A phenylalanine on a loop of the target, an AAA domain-containing protein, lay beside a largely helical surface of aliphatic and polar side chains. This was the site addressed by a 123-residue nanobody. All structures and all changes in binding described here came from computation, and none from experiment.

Target sequence: MSTKILVSGYEASGKSTLTSQIKNALVINFDKKEYSFNVPHANFKNYEGMESVITFINDKIKAYKEKFKEFPKFIVIDTVTQLYAAMTRYNSVKYTGFKIHEQNNIDTLDLNNYIENVLIANGVSVVIVAHTMVDEKSDRHIIPAQGQFAKAGSWLSIVNDSLFIEKSSGKLVVYFTSFKYPARTTLKDLPDKVGINEFDINEYLNKLVNAKNEIEEYIL

Starting nanobody sequence: QVQLQESGGGLVQAGGSLRLSCAASGRGYNLNAIGWFRQAPGKEREFVTAIIIVFGTTNYADSVKGRFTISRDNAKNTAYLQMNSLKPEDTAVYYCAGLFPGNPRIVEDYQYWGQGTQVTVSS

Backbone model:
């Protein structure tokens, strides 16, 4: 089985440090700065439509298979926030008026369809890394949405599991559940949070995959 | 713009075999899958099989599983449909189709289509 999970936090919250620890993963870096961890990765540079992103990911999956003799078990999108910023900029130059929003919606749907029908359906799990911000009106921590058809927390609405990372008193903390932060998990018997030094993301991901195998027998 | 062209259709006796080819050419989107669909007279176009290009994984309709095999030659940009143990019920126009992101089993998700090739299985 394979799963889709969100990892969010403020800028410089340690999201890349945590997600770089995932074994058998290919990281797709959408930051302008090159990825700085010694794990399999590819730096995406020139957005030319969502097709160019999907093509890039497929090319790097093939390169990963060629080098390591197996497909990656995980694709890490680091970050979808920066990917959507590049998408929005590109579409704002190429289109006018309501067509900008229409194309943003098409492109985000195409990316999600690719994730579900190409990656997830073929046993590749996806870790979506996103920036979080505070909505001043509600004092809630949200994941910024793109386009007029995207809603606040759109990635949060299509994943069952979301981790939030925050620096607290100089230490990094991973939230599994929170009223304040966009964190929830389908795993039982976990605390609300743990220090990052006590957290093994590989063990967590393995438990998620195993729990999904369990629920499969109840799906009609 | 991707162009797809089928070949290899024809008349064959029940129990026989036939191999269809789908040549892809042109420029445009990188396809995520190549699929085969078929349409019998008076029926809607139905899914037969698809191959996911990046992984080489295959999907089959239950009605053809074990009898049909999809494969691809990367060097020739060509997909093949090997049809064995053919039945009169397999008589249809067979279409090759190209998928940009979407569900490989859903006909409406396929953006590029060939002209179709007739397969007739006599009893």
């Amino acid at each position: 089985m394979s799963t889709k999970i969100l990892v969010s936090g403020y800028e410089a919250s340690g999201k890349s440090t945590l997600t770089s620890q995932i074994k058998n993963a290919l990281v797709i870096n959408f930051d302008k700065k090159e990825y700085s961890f010694n794990v399999p990765h590819a730096n995406f540079k020139n957005y030319e439509g969502m097709e160019s992103v999907i093509t890039f990911i497929n090319d790097k999956i093939k390169a990963y298979k060629e080098k390591f003799k197996e497909f990656p078990k995980f694709i890490v999108i680091d970050t979808v926030t920066q990917l959507y910023a590049a998408m929005t900029r590109y579409n704002s130059v190429k289109y006018t008026g309501f067509k900008i929003h229409e194309q943003n919606n098409i492109d985000t749907l195409d990316l999600n369809n690719y994730i579900e029908n190409v990656l997830i359906a073929n046993g590749v799990s996806v870790v979506i890394v996103a920036h979080t911000m505070v909505d001043e009106k509600s004092d809630r921590h949200i994941i910024p949405a793109q386009g007029q058809f995207a809603k606040a927390g759109s990635w949060l609405s299509i994943v069952n599991d979301s981790l939030f990372i925050e620096k607290s008193s100089g230490k990094l903390v991973v939230y599994f559940t929170s009223f304040k932060y966009p964190a929830r998990t389908t795993l039982k018997d976990l605390p609300d949070k743990v220090g990052i030094n006590e957290f093994d993301i590989n063990e967590y991901l393995n438990k998620l995959v195993n729990a999904k195998n369990e629920i499969e027998e109840y799906i009609l | 713009q991707v162009q797809l062209q089928e070949s290899g259709g024809g008349l064959v006796q029940a129990g026989g075999s036939l191999r269809l080819s789908c040549a892809a050419s042109g420029r445009g989107y990188n396809l995520n899958a190549i699929g085969w669909f078929r349409q019998a007279p008076g029926k809607e176009r139905e899914f037969v099989t698809a191959i996911i290009i990046v992984f080489g994984t295959t999907n089959y309709a239950d009605s053809v599983k074990g009898r049909f095999t999809i494969s691809r030659d990367n060097a020739k940009n060509t997909a093949y449909l090997q049809m064995n143990s053919l039945k009169p019920e397999d008589t249809a126009v067979y279409y090759c189709a190209g998928l940009f992101p979407g569900n490989p089993r859903i006909v409406e998700d396929y953006q590029y289509w060939g002209q179709g090739t007739q397969v007739t299985v006599s009893s």

Residues were numbered sequentially along each chain, not by an antibody scheme. In the starting model, the nanobody's CDR2 lay against the end of the site containing that phenylalanine, Phe71, while CDR3 reached the target's Glu51, Ile54 and Asp110. From CDR1, Tyr29 touched the target's Glu51, Asn30 its Thr55, and Asn32 its Asn58 and Val118. Each mutant was made from the running best and compared with it.

The first mutant carried Val54Tyr in CDR2, where the valine had rested against the target's Asn58, Ile61 and Lys62. It came out far behind in the prediction, and the starting design remained the running best. No reliable placement on the target emerged, so the tyrosine's contacts could not be read. A long aromatic side chain may have been hard to fit where a compact, branched one had sat.

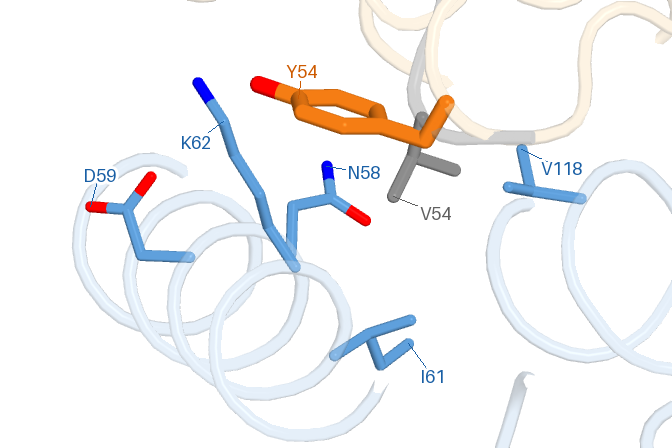
Val54Tyr is shown near the target's Asn58, Ile61 and Lys62, with the old side chain in gray, the new one in orange and target residues in blue. Only one of the repeated predictions is pictured each time, with dashes for its possible hydrogen bonds; only those that persist from model to model count as bonds in the text.

The next mutant combined Val54Tyr with Asn30Ala, replacing both that valine and the CDR1 asparagine that had touched the target's Thr55. It ranked far worse and was dropped. Again the model could not settle on a binding position. Since the tyrosine alone had done the same, little could be learned about the alanine.

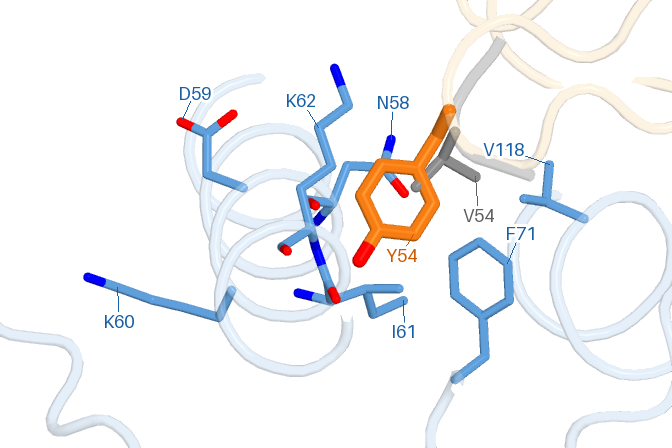
Val54Tyr is shown with the mutant laid onto the earlier design's pose, near the target's Asn58, Ile61, Lys62 and Phe71.

Ile52Val shortened a CDR2 side chain that had only grazed the target's Val118 and Asn122. The prediction was essentially unchanged, and the isoleucine was retained. Valine brushed the same residues just as lightly, suggesting that the missing methyl group had contributed little.

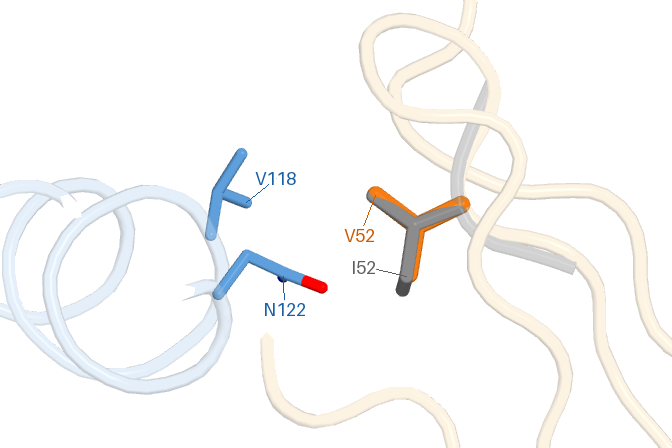
Ile52Val is shown beside the target's Val118 and Asn122.

Asn32Asp and Ile52Asn were then made together. The nanobody's Asn32 had hydrogen-bonded to the target's Asn58 and leaned on its Val118, while Ile52 had skimmed Val118 and Asn122. The modelled interface deteriorated sharply, and neither mutation was kept. Asp32 still touched Val118 but lost the hydrogen bond, Asn52 remained marginal, and the nanobody's Phe55 lost its contact with Val118. Aspartate lacks asparagine's side-chain hydrogen-bond donor, and both mutations raised the polarity around a hydrophobic target residue. Either could have been costly, and their shares could not be separated.

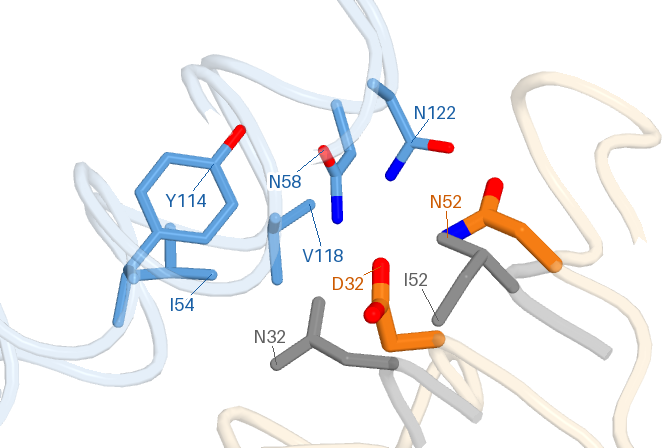
Asn32Asp and Ile52Asn are shown with the target's Ile54, Asn58, Tyr114, Val118 and Asn122.

In CDR3, Pro101Val replaced a proline that had lain against the target's Ile54 and Asp110. This mutant scored above the starting design and became the running best. Valine gave up Ile54, kept Asp110 and reached the target's Asn113 and Tyr114, while its backbone formed a hydrogen bond to Asn117. The nanobody's Ile52 also settled against the target's Asn122. Removing proline frees a backbone NH and relaxes the loop's geometry, which probably let a small hydrophobic side chain fit better along this helix.

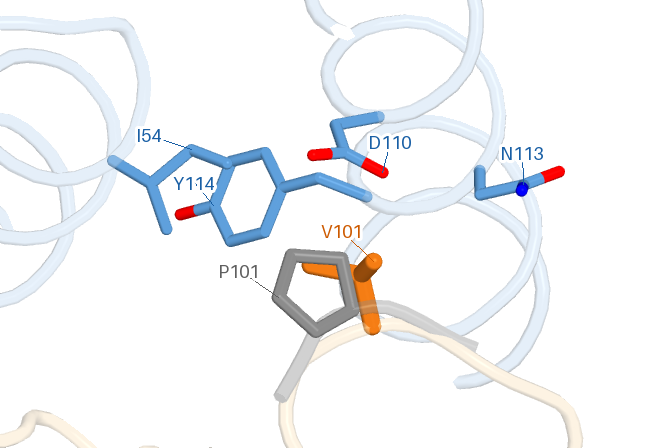
Pro101Val is shown among the target's Ile54, Asp110, Asn113 and Tyr114.

Phe100Arg and Val101Phe came next, as a pair in CDR3. In the running best, Phe100 had covered the target's Glu51, Ile54 and Asp110, and Val101 had contacted Asp110, Asn113, Tyr114 and Asn117. The pair ranked worse and was set aside. Arg100 formed a salt bridge with Glu51 but touched nothing else, while Phe101 took over the patch the old phenylalanine had covered. Position 101 thereby lost Asn113, Tyr114 and the backbone bond to Asn117. The new charge pair apparently did not repay those losses, although neither mutation was tested alone.

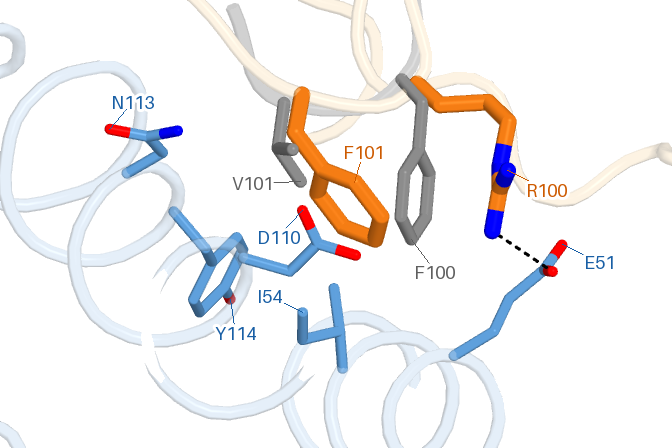
Phe100Arg and Val101Phe are shown with the target's Glu51, Ile54, Asp110, Asn113 and Tyr114.

Phe55Asn altered the CDR2 residue that had nestled among the target's Ile61, Phe71, Val118, Leu119, Asn122 and Val124. The mutant scored far below the running best and was discarded. It had no dependable modelled pose. That cluster of target residues was mostly hydrophobic, and a small polar amide would presumably have left it poorly filled.

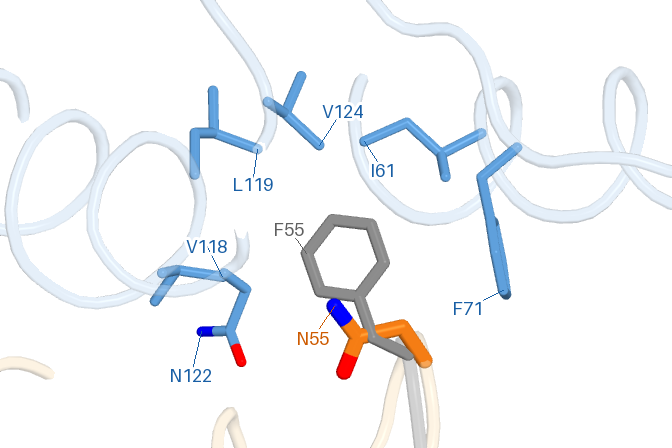
Phe55Asn is shown with the mutant laid onto the earlier design's pose, among the target's Ile61, Phe71, Val118, Leu119, Asn122 and Val124.

Phe55Glu put an acidic side chain in place of the same ring, within the cluster around the target's Phe71 and Leu119. This also came out far behind in the prediction, leaving Phe55 in place. The position of the nanobody was again uncertain. A carboxylate there would have had to shed water with no positive partner among the ring's former neighbors, a likely penalty on top of the lost packing.

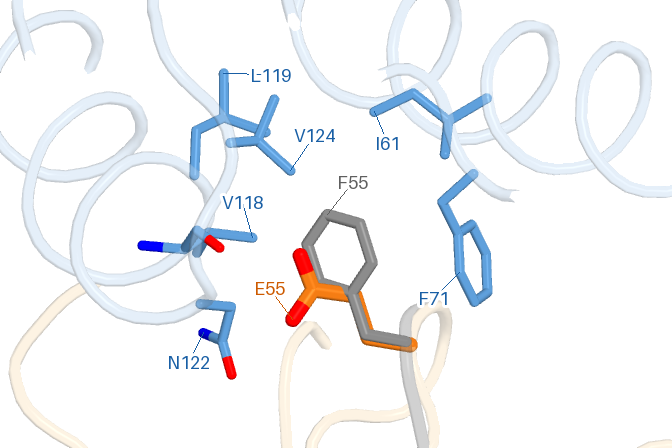
Phe55Glu is shown with the mutant laid onto the earlier design's pose, near the target's Ile61, Phe71, Leu119 and Val124.

Phe100Tyr added a hydroxyl to the CDR3 ring that had rested on the target's Glu51, Ile54 and Asp110. The modelled interface improved, and this mutant became the running best, carrying Val101 with it. Tyrosine preserved those contacts and added a hydrogen bond to the backbone of Glu51. A ring with a polar tip plausibly suited a patch where an isoleucine lay among acidic residues. The bond did not persist in later models, however, so it was only a tentative explanation.

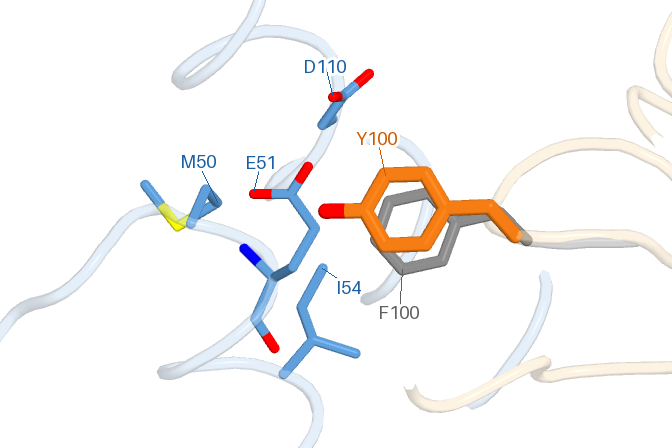
Phe100Tyr is shown with the target's Met50, Glu51, Ile54 and Asp110.

Another mutant joined Phe55Lys to Gly102Pro. The phenylalanine had occupied the target's hydrophobic cluster around Phe71, and the CDR3 glycine had made only glancing contact with the target's Asn113 and Asn117. The pair ranked far worse and was not carried forward. No trustworthy complex was obtained. Lysine in a nonpolar pocket could have been enough, given the other replacements of Phe55, but proline might also have distorted CDR3.

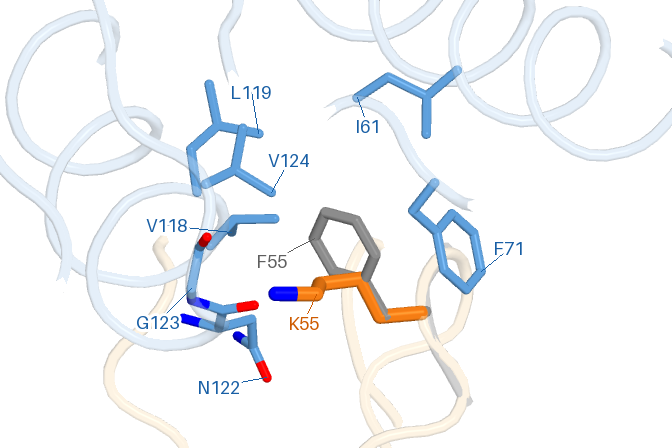
Phe55Lys is shown with the mutant laid onto the earlier design's pose, among the target's Ile61, Phe71, Val118, Leu119, Asn122 and Val124.

Gly102Val, made alone, gave a branched side chain to the position that had brushed the target's Asn113 and Asn117. It scored below the running best, so glycine stayed. Valine touched those asparagines no more firmly, and the backbone bond from the nanobody's Val101 to the target's Asn117, absent from the model of the running best, reappeared. The contacts did not explain the decline. The loop may have needed a backbone shape that glycine adopts more easily.

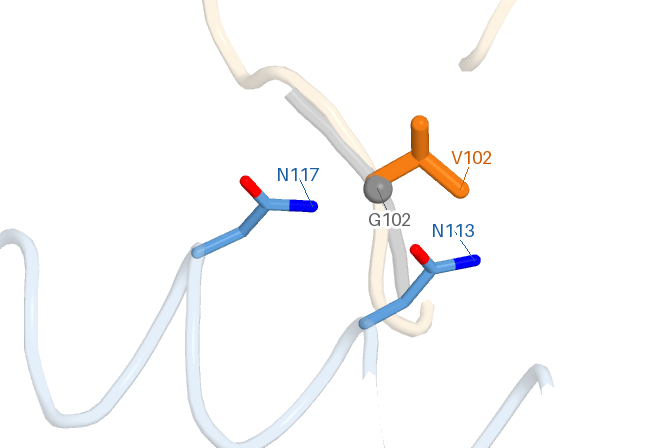
Gly102Val is shown beside the target's Asn113 and Asn117.

Val54Ala trimmed the CDR2 valine that had sat against the target's Asn58, Ile61 and Lys62. The modelled interface deteriorated, and the mutation was dropped. Alanine lost Ile61 and Lys62 and only just reached Asn58 and Phe71, although the nanobody's Val101 again bonded to the target's Asn117. A lone methyl group seemed too small to cover this part of the helix.

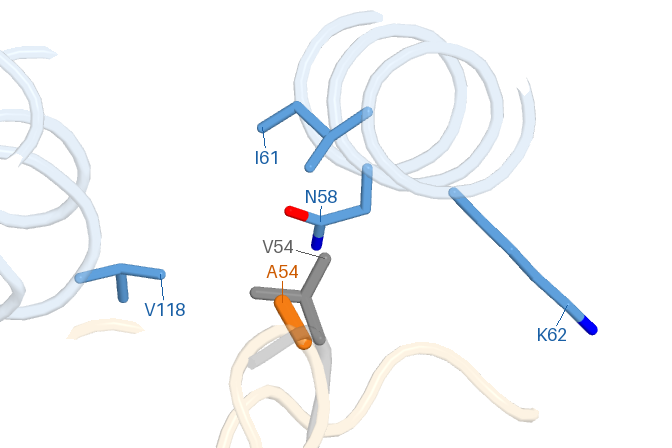
Val54Ala is shown with the target's Asn58, Ile61, Lys62 and Val118.

Val54Tyr was then tried on the running best, which now held Tyr100 and Val101, and in which the valine still met the target's Asn58, Ile61 and Lys62. It came out behind in the prediction, though by less than it had on the starting design, and was not kept. This time a pose was resolved, with the tyrosine touching only Asn58 and the Val101 backbone bond to the target's Asn117 present. Both a smaller and a larger residue had thus lost Ile61 and Lys62, suggesting that valine's shape mattered more than sheer bulk.

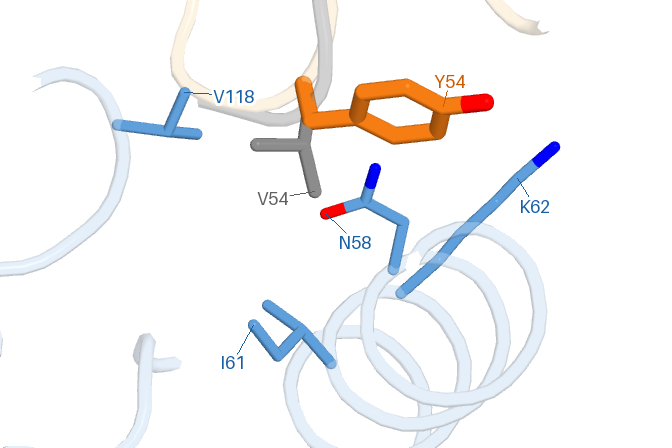
Val54Tyr is shown with the target's Asn58, Ile61, Lys62 and Val118.

Gly56Glu in CDR2 and Gln111Asp in CDR3 introduced acidic residues at positions that had made no consistent contact with the target. The mutant ranked better and took over as the running best. Neither new side chain made steady contact either, but the nanobody's Val101 regained its backbone bond to the target's Asn117. That bond had also returned in mutants that ranked worse, so the contacts left the gain unexplained. Longer-range electrostatics or a shift in loop conformation was possible, and neither mutation could be credited individually.

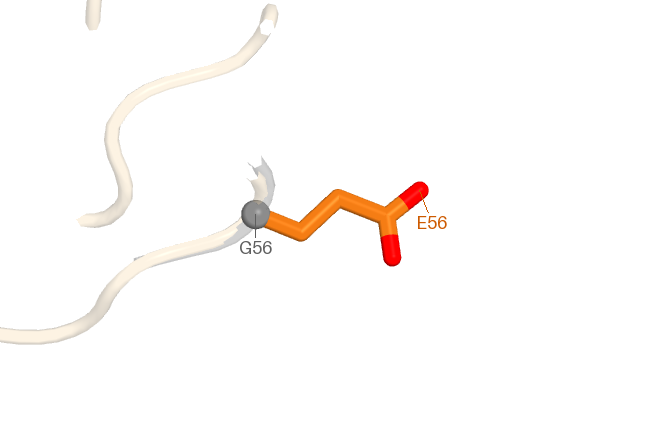
Gly56Glu is shown with no target residue close enough to be drawn.

Tyr100Met exchanged the CDR3 ring lying on the target's Glu51, Ile54 and Asp110 for a flexible, unbranched side chain. The mutant scored below the running best, and tyrosine was retained. Methionine held only Glu51, just as arginine had at this position. A broad, flat ring appeared better able to span the patch.

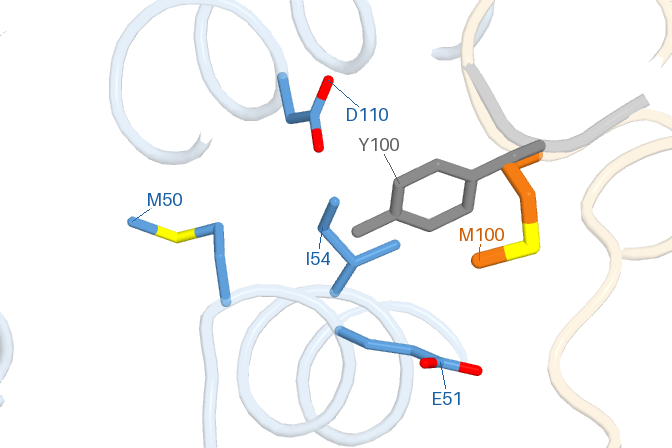
Tyr100Met is shown with the target's Met50, Glu51, Ile54 and Asp110.

The best design overall carried Gly56Glu, Phe100Tyr, Pro101Val and Gln111Asp. It ranked far better than the starting nanobody in the prediction, and its interface was modelled with confidence.

Final nanobody sequence: QVQLQESGGGLVQAGGSLRLSCAASGRGYNLNAIGWFRQAPGKEREFVTAIIIVFETTNYADSVKGRFTISRDNAKNTAYLQMNSLKPEDTAVYYCAGLYVGNPRIVEDYDYWGQGTQVTVSS

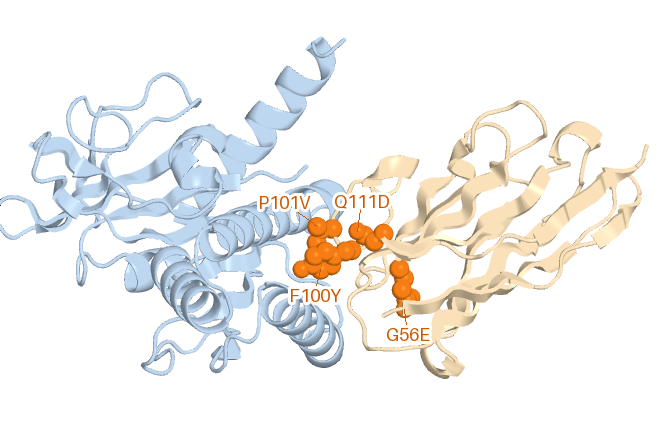
The final complex is shown with the target in pale blue, the nanobody in pale orange and the side chains that differ from the start as orange spheres.

The predictions favored a binder that filled the target's hydrophobic cluster of Ile61, Phe71, Val118, Leu119 and Val124 with a large nonpolar side chain, here Phe55. Beside it, they preferred a compact valine at binder position 54, against the target's Ile61 and Lys62. In CDR3, they favored an aromatic ring at position 100, with tyrosine ahead of phenylalanine, across the target's Glu51, Ile54 and Asp110. They also favored valine at 101, toward the target's Asn113 and Tyr114, and glycine at 102, both of which made backbone hydrogen bonds to its Asn117 in the final model.

Polar binder residues completed that model, with Asn30 hydrogen-bonded to the target's Glu51 and Thr55, Asn32 to its Asn58 and Thr57 to its Asn122, though none was changed in isolation. Binder position 52 tolerated isoleucine or valine, and the acidic residues at 56 and 111 were supported only as a pair. The predictions argued against alanine or tyrosine at 54, flexible chains in place of the ring at 100, valine at 102, and the combination of Asp32 with Asn52. Most consistently, they disfavored a polar or charged side chain at binder position 55.